Shaping a two-helix minibinder against a clostridial SpoVG protein

Our target is a SpoVG family protein from Clostridia, and the sequence may represent just one domain of it. The site is a surface of beta strands and neighbouring loops, rich in polar and charged side chains, with some hydrophobic and aromatic ones among them.

Here is the target: MNVGVKNLNLTNDPSNFTKAIGTICIEDVFHIEGVTVKRSKDDNIYVQLPQRAYIDKETQEKKYKDVCYPTNKELREQITKVVLESYYEKVKDREDLQEEAQKKTSKSVKSKSKKEEIIEEQEDEEVL

Here is the starting binder, 63 residues forming two helices: SEEEIERIEEEIEEVEERIYEVQEQLKAAEDDEEERQRLVDRLARLYDEKDDLKEELEALLEA

Folding the sequences together gives this model.
Amino acid sequence: MNVGVKNLNLTNDPSNFTKAIGTICIEDVFHIEGVTVKRSKDDNIYVQLPQRAYIDKETQEKKYKDVCYPTNKELREQITKVVLESYYEKVKDREDLQEEAQKKTSKSVKSKSKKEEIIEEQEDEEVL
Amino acid sequence: SEEEIERIEEEIEEVEERIYEVQEQLKAAEDDEEERQRLVDRLARLYDEKDDLKEELEALLEA
């Protein structure tokens, strides 16, 4: 069974447990939106499929279950693998871009520092 | 208490509605990378809030 990632959007805030949000496709023709990549409290990264609430008629309690889910181990593992591969690839791409930006900022700061020797630039540097 | 459970369930429904709204905004903002990133980060906070509320609900149901 073919599983692909239609899109996956990383989150920026490192304090969030939700690390990415996106859409997968099954057999290139069926989309599942609201797929998330999350970090557990034990620092494990996992994939969560969209869930819906329902009321248990026996207990009258609100409970949750997956809207859709794989019925076999091979498909479950394939979904996890495809989504996590996309996640880590995007994380690496973001890290590479951040490294390039830091190099440019470092070079710019070094060059300006040599020229100006501005003593109290801390406030100017931080925000503006 | 049953009142506290009902309040948390209502809060979860409100968060789910907001998630839906932000997801629709994200679809509409396809060419604005800064807006898209802001909406994705808002979604992440909403999903985390939903998870926190669900954990609180589970704790109340076990008591």

Nothing here has been made or tested in a laboratory, so all structures and binding effects are predictions. Each candidate is compared with the parent, the best design so far, and every substitution is in the binder.

We begin on helix 2 with p.Val40Ile/p.Tyr47Phe/p.Lys50Arg, and the modelled interaction is essentially unchanged. Ile40 stays against target Asn9, trading Thr11 for Ile21. Phe47 keeps target Ile21 and Thr36 but leaves Thr18, while Arg50 loses the lysine's faint contact with target Tyr64. These conservative exchanges seem tolerable together, but the starting design remains the parent.

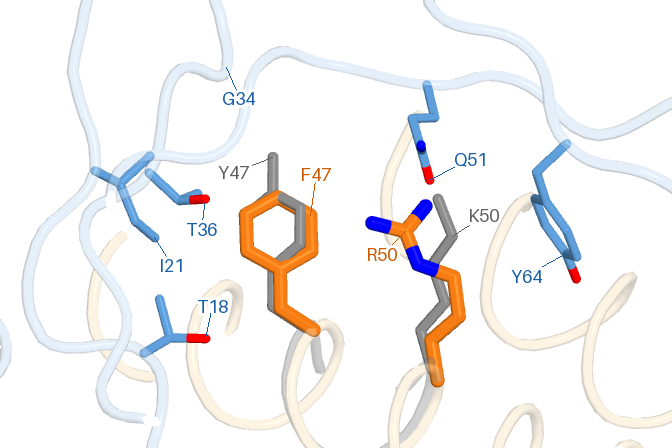
Binder p.Tyr47Phe/p.Lys50Arg near target Thr18, Ile21, Thr36 and Tyr64, with old side chains gray, new ones orange and target residues blue. Dashes in these pictures mark polar contacts in a single prediction; the text goes by what most predictions agree on, which may be fewer bonds.

With p.Leu57Arg, the modelled interaction holds level. Leu57, on helix 2, has no lasting contact with the target, whereas the longer arginine reaches target Lys62 and hydrogen bonds to its backbone. The added contact brings no clear benefit and is not kept.

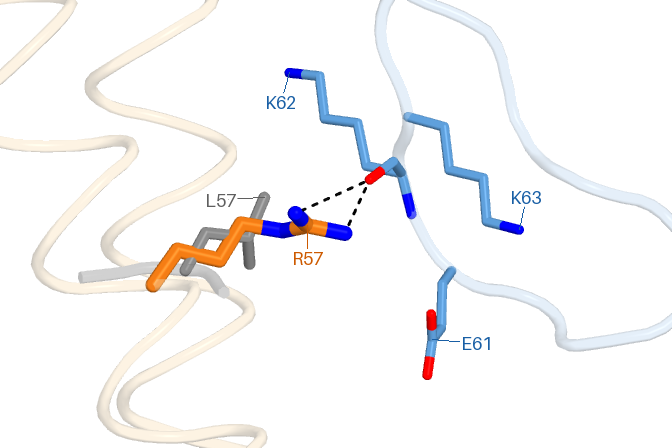
Binder p.Leu57Arg beside target Glu61, Lys62 and Lys63.

Next comes p.Asp51Pro, which weakens the modelled interaction. Asp51 forms a salt bridge with target Lys38, and the proline variant cannot be placed reliably on the target. Proline removes the charge, but it also lacks the backbone amide hydrogen a helix needs, so it may distort helix 2.

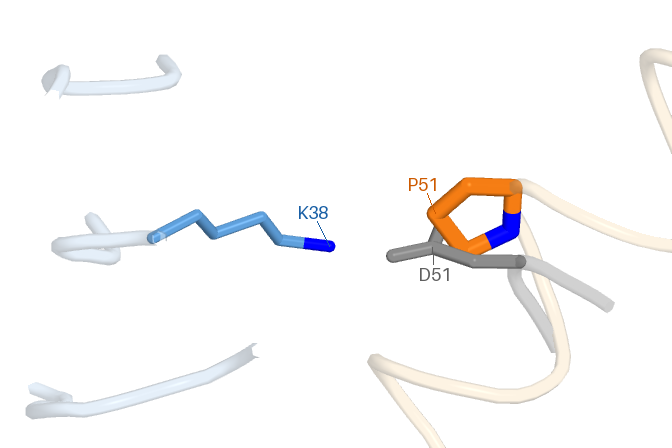
Binder p.Asp51Pro with target Lys38.

At the same position, p.Asp51Met makes little difference to the modelled interaction. Methionine gives up the bridge to target Lys38 and rests against Phe17, while binder Glu16 gains a salt bridge with target Lys62. The aspartate stays, but it appears replaceable, suggesting that proline's problem lies in the backbone.

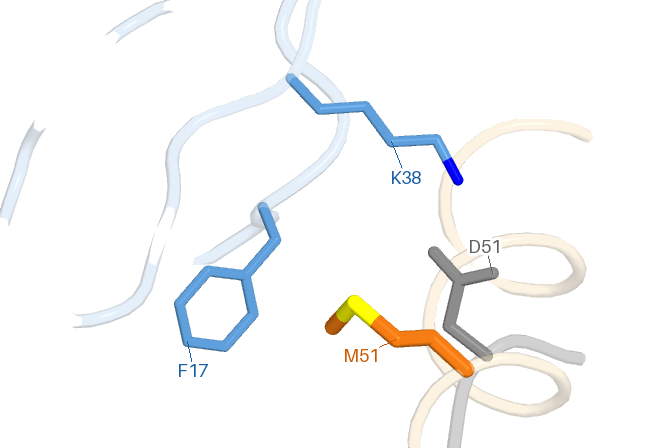
Binder p.Asp51Met with target Phe17 and Lys38.

The modelled interaction gets weaker with p.Glu9Thr/p.Val40Glu/p.Leu43Ile, and no dependable binding arrangement emerges. In the parent, Glu9 on helix 1 makes a backbone hydrogen bond to target Lys62, Val40 lies against target Asn9 and Thr11, and Leu43 meets target Ile21. A charge in valine's place could be costly, but we cannot separate the three substitutions.

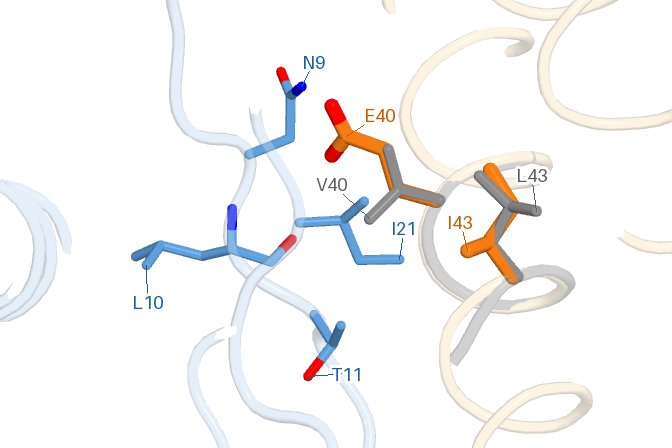
Binder p.Val40Glu/p.Leu43Ile, overlaid on the parent's pose, near target Asn9, Leu10, Thr11 and Ile21.

For p.Glu55Trp, the modelled interaction stays about the same. The helix 2 glutamate pairs with target Lys41; tryptophan instead lays its ring against that lysine and Phe17. Nonpolar contact apparently makes up for the lost charge pair, and the parent stands.

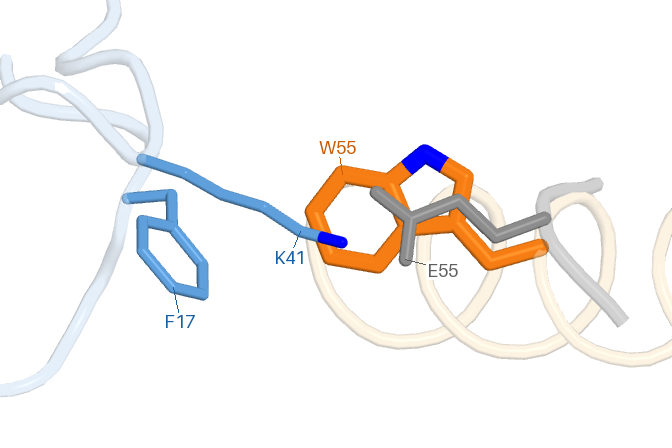
Binder p.Glu55Trp with target Phe17 and Lys41.

Reversing a charge on helix 1 with p.Lys27Glu has no appreciable effect on the modelled interaction. A salt bridge to target Glu33 gives way to neighbouring negative charges. That sounds unfavorable, so this pairing probably contributes little, perhaps because water screens it. Lys27 stays.

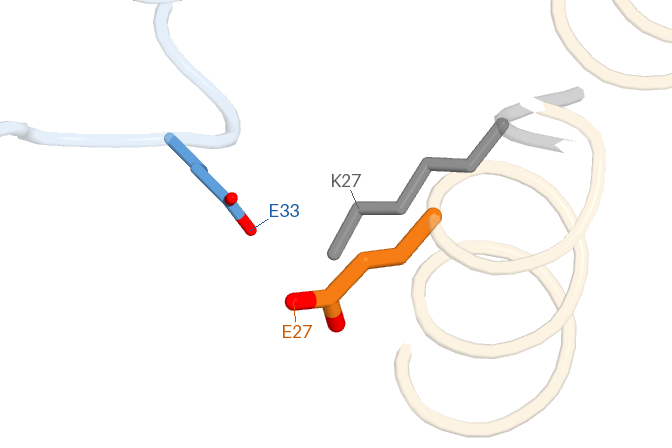
Binder p.Lys27Glu beside target Glu33.

The candidate p.Leu26Thr/p.Asp51Pro/p.Glu55Pro gives a weaker modelled interaction, with no trustworthy placement. Leu26, on helix 1, has no regular target contact, while Asp51 and Glu55 pair with target Lys38 and Lys41. Since each of those bridges can go individually, helix disruption is the likelier explanation, and Pro51 alone already does harm.

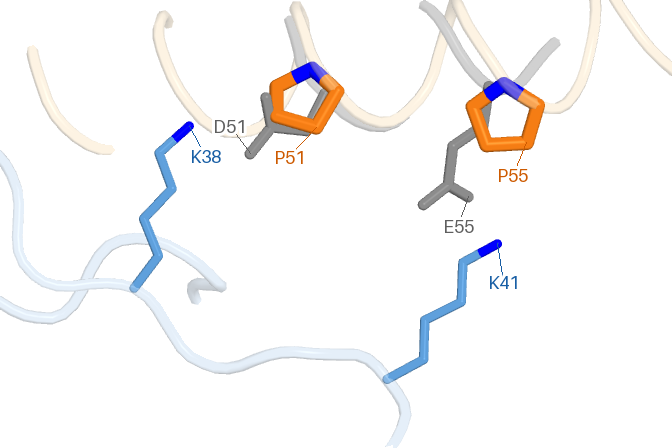
Binder p.Asp51Pro/p.Glu55Pro with target Lys38 and Lys41.

With p.Asp48Glu, the modelled interaction neither strengthens nor weakens appreciably. Asp48, midway along helix 2, nestles against target Asn16 and Phe17, hydrogen bonding to the backbone of Phe17 and Thr18 and to the Thr18 side chain. The longer glutamate bonds to Asn16 instead and approaches the like charge of target Asp13.

Elsewhere, binder Ala44 gains a backbone hydrogen bond to target Asn16, binder Glu16 pairs with target Lys62, and binder Lys54 loses its bond to target Gln51. These shifts seem to cancel, and we keep aspartate.

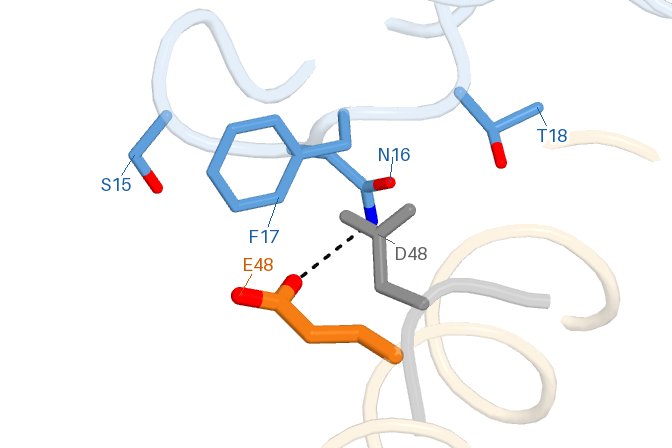
Binder p.Asp48Glu beside target Ser15, Asn16, Phe17 and Thr18.

Under p.Glu16Lys/p.Asp48Asn/p.Leu57Met, the modelled interaction weakens and the binder's position becomes uncertain. In the parent, Glu16 on helix 1 only grazes target Ala53 and Tyr64, and Leu57 is unengaged. Neutral Asn48 may suit the target loop less well than a carboxylate, or Lys16 may repel target Lys62; neither idea is tested alone.

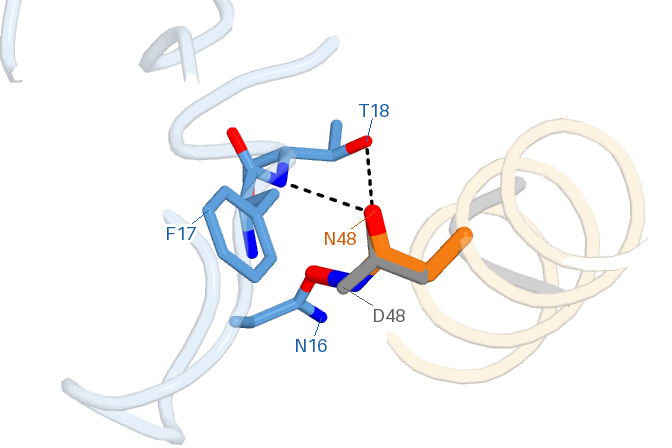
Binder p.Asp48Asn beside target Asn16, Phe17 and Thr18.

Now take p.Glu9Gly/p.Arg36Ala/p.Val40Lys: the modelled interaction gets weaker, and the complex is too uncertain to read. Glycine can loosen helix 1 where Glu9 meets target Lys62, alanine removes an arginine that brushes target Asn9, and lysine crowds valine's place. A charge at binder position 40 is again suspect, but again position 9 changes too.

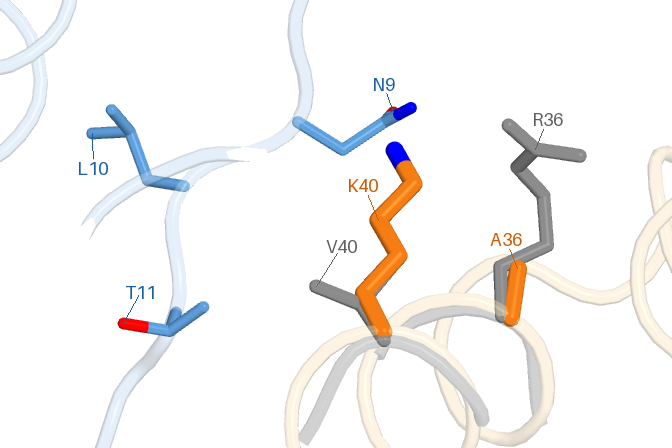
Binder p.Arg36Ala/p.Val40Lys, overlaid on the parent's pose, near target Asn9, Leu10 and Thr11.

On its own, p.Val40Thr leaves the modelled interaction much as it is. Threonine has nearly valine's shape and preserves the contacts with target Asn9 and Thr11. A compact, uncharged side chain seems sufficient here, even a polar one. The parent is unchanged.

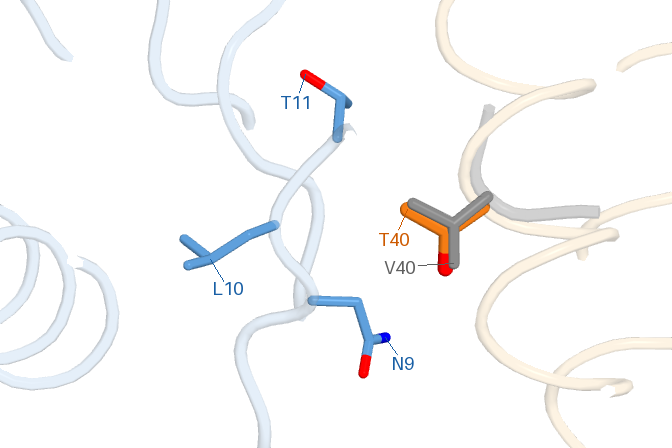
Binder p.Val40Thr against target Asn9, Leu10 and Thr11.

A weaker modelled interaction follows p.Asp41Asn/p.Asp48Phe/p.Leu57Val, with no credible placement on the target. Asp41 normally touches target Asn12 and hydrogen bonds to its backbone, while Leu57 contributes no stable contact. Phenylalanine cannot reproduce Asp48's side-chain hydrogen bonds, which is a plausible cause, although the other substitutions may share responsibility.

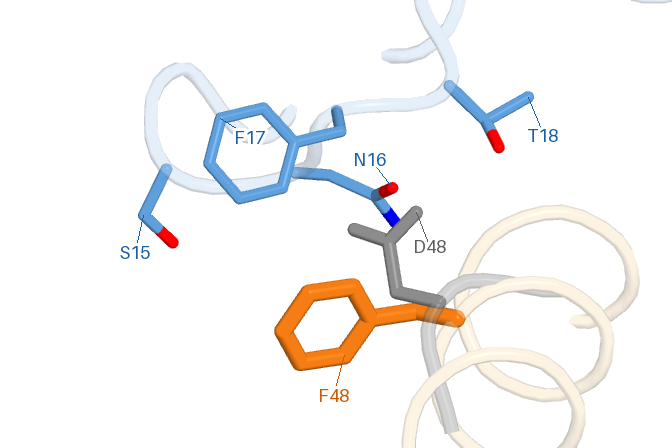
Binder p.Asp48Phe beside target Ser15, Asn16, Phe17 and Thr18.

Near the end of helix 2, p.Leu61Gln makes the modelled interaction much stronger. Leucine simply rests against target Glu61. Glutamine keeps that contact and adds a hydrogen bond to the backbone of target Lys62, while binder Asp48 gains one to target Asn16.

An amide plausibly suits this polar strand better than leucine does, and may secure the helix end. Arg57 reaches the same target backbone without benefit, so geometry presumably matters. This candidate becomes the parent.

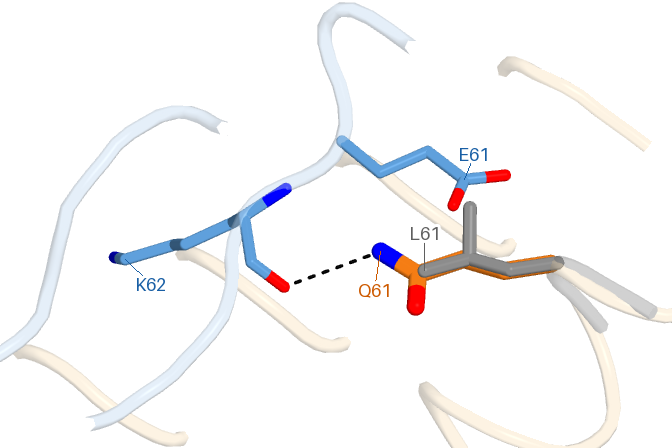
Binder p.Leu61Gln beside target Glu61 and Lys62.

On that background, p.Glu13Asp/p.Glu16Met/p.Leu26Phe strengthens the modelled interaction. All three lie on helix 1. Asp13 preserves the salt bridge to target Lys62, Met16 settles against target Tyr64 where glutamate only skims it, and Phe26 reaches target Asn9, which leucine does not engage. Binder Gln37 loses contact with target Asn12.

Broader contact from helix 1 may explain the gain, though no single substitution can take the credit. We carry all three forward in the new parent.

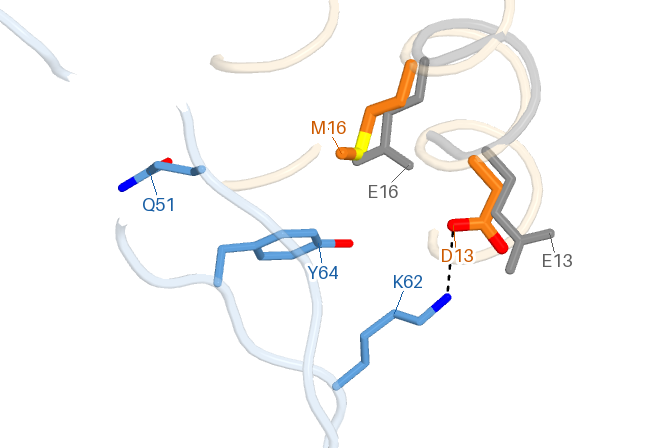
Binder p.Glu13Asp/p.Glu16Met near target Gln51, Lys62 and Tyr64.

Adding p.Val15Thr/p.Leu43Met/p.Glu62Ala produces no clear shift in the modelled interaction. Binder positions 15 and 62 stay clear of the target before and after. Met43 only brushes target Ile21, where leucine makes a fuller hydrophobic contact. That loosening is tolerated here, and the parent stands.

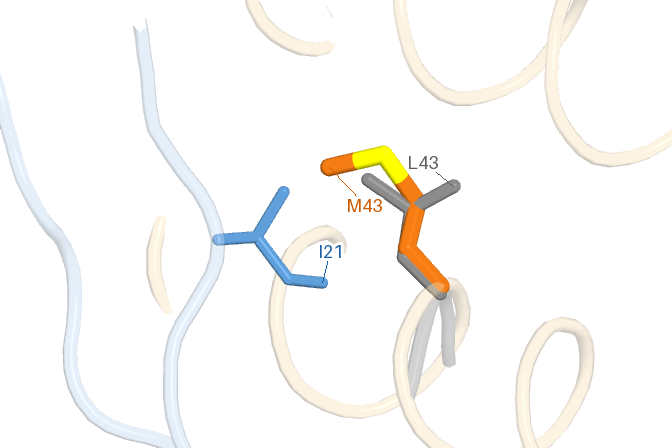
Binder p.Leu43Met beside target Ile21.

With p.Ile12Tyr, the modelled interaction becomes much weaker. In this parent, Ile12 on helix 1 lies against target Tyr64. Tyrosine does too, and binder Glu9 even gains a backbone hydrogen bond to target Lys62, so the contacts do not explain the loss. The larger ring may simply fit poorly. We keep isoleucine.

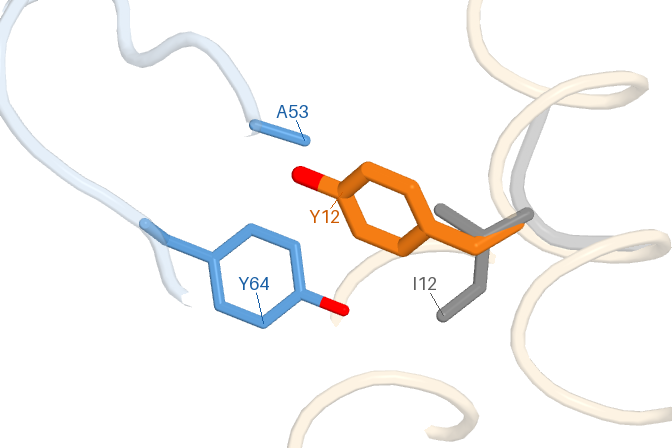
Binder p.Ile12Tyr near target Ala53 and Tyr64.

The combination p.Glu14Arg/p.Lys27His/p.Leu43Met weakens the modelled interaction. Binder position 14 does not engage the target with either residue. His27 turns the salt bridge with target Glu33 into a hydrogen bond, and Met43 again has only slight contact with target Ile21. Earlier candidates tolerate both Met43 and losing that bridge, so the cause is unclear, and the combination is dropped.

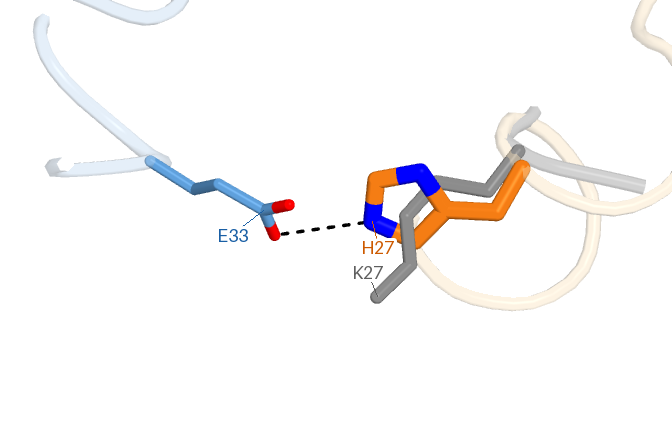
Binder p.Lys27His beside target Glu33.

The best design overall is therefore p.Glu13Asp/p.Glu16Met/p.Leu26Phe/p.Leu61Gln. Its modelled interaction is much stronger than that of the starting binder, and its interface is predicted with confidence.

Here is its sequence: SEEEIERIEEEIDEVMERIYEVQEQFKAAEDDEEERQRLVDRLARLYDEKDDLKEELEALQEA

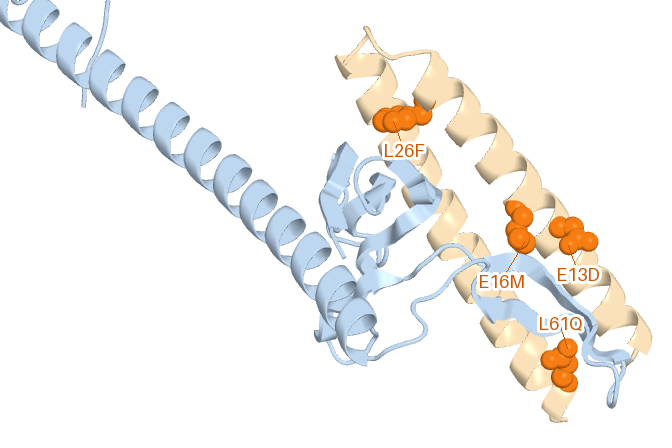
The final complex, with the target pale blue, the binder pale orange and side chains that differ from the start as orange spheres.

So what does this target want? The predictions favor a continuous helix 2 carrying most of the interface. Binder Gln37 and Asp41 hydrogen bond to the backbone of target Leu10 and Asn12. Uncharged Val40, Leu43, Ala44 and Tyr47 cover the patch formed by target Asn9, Thr11, Thr18, Ile21 and Thr36. A carboxylate at binder position 48 suits the loop from target Asn16 to Thr18, and binder Lys54 meets target Gln51 and Tyr64. The clearest single gain comes from glutamine at binder position 61, bonding to the target's Lys62 backbone.

On helix 1, the predictions favor aliphatic Ile12 and Met16 against target Tyr64, an acid at position 13 facing target Lys62, and Phe26 against target Asn9, with positions 13, 16 and 26 supported only as a group. The salt bridges from binder positions 27, 51 and 55 each appear dispensable.

What the predictions disfavor is proline within helix 2 and tyrosine at binder position 12. More tentatively, because the evidence comes from combined substitutions, they argue against putting a charge at binder position 40 or removing the one at position 48.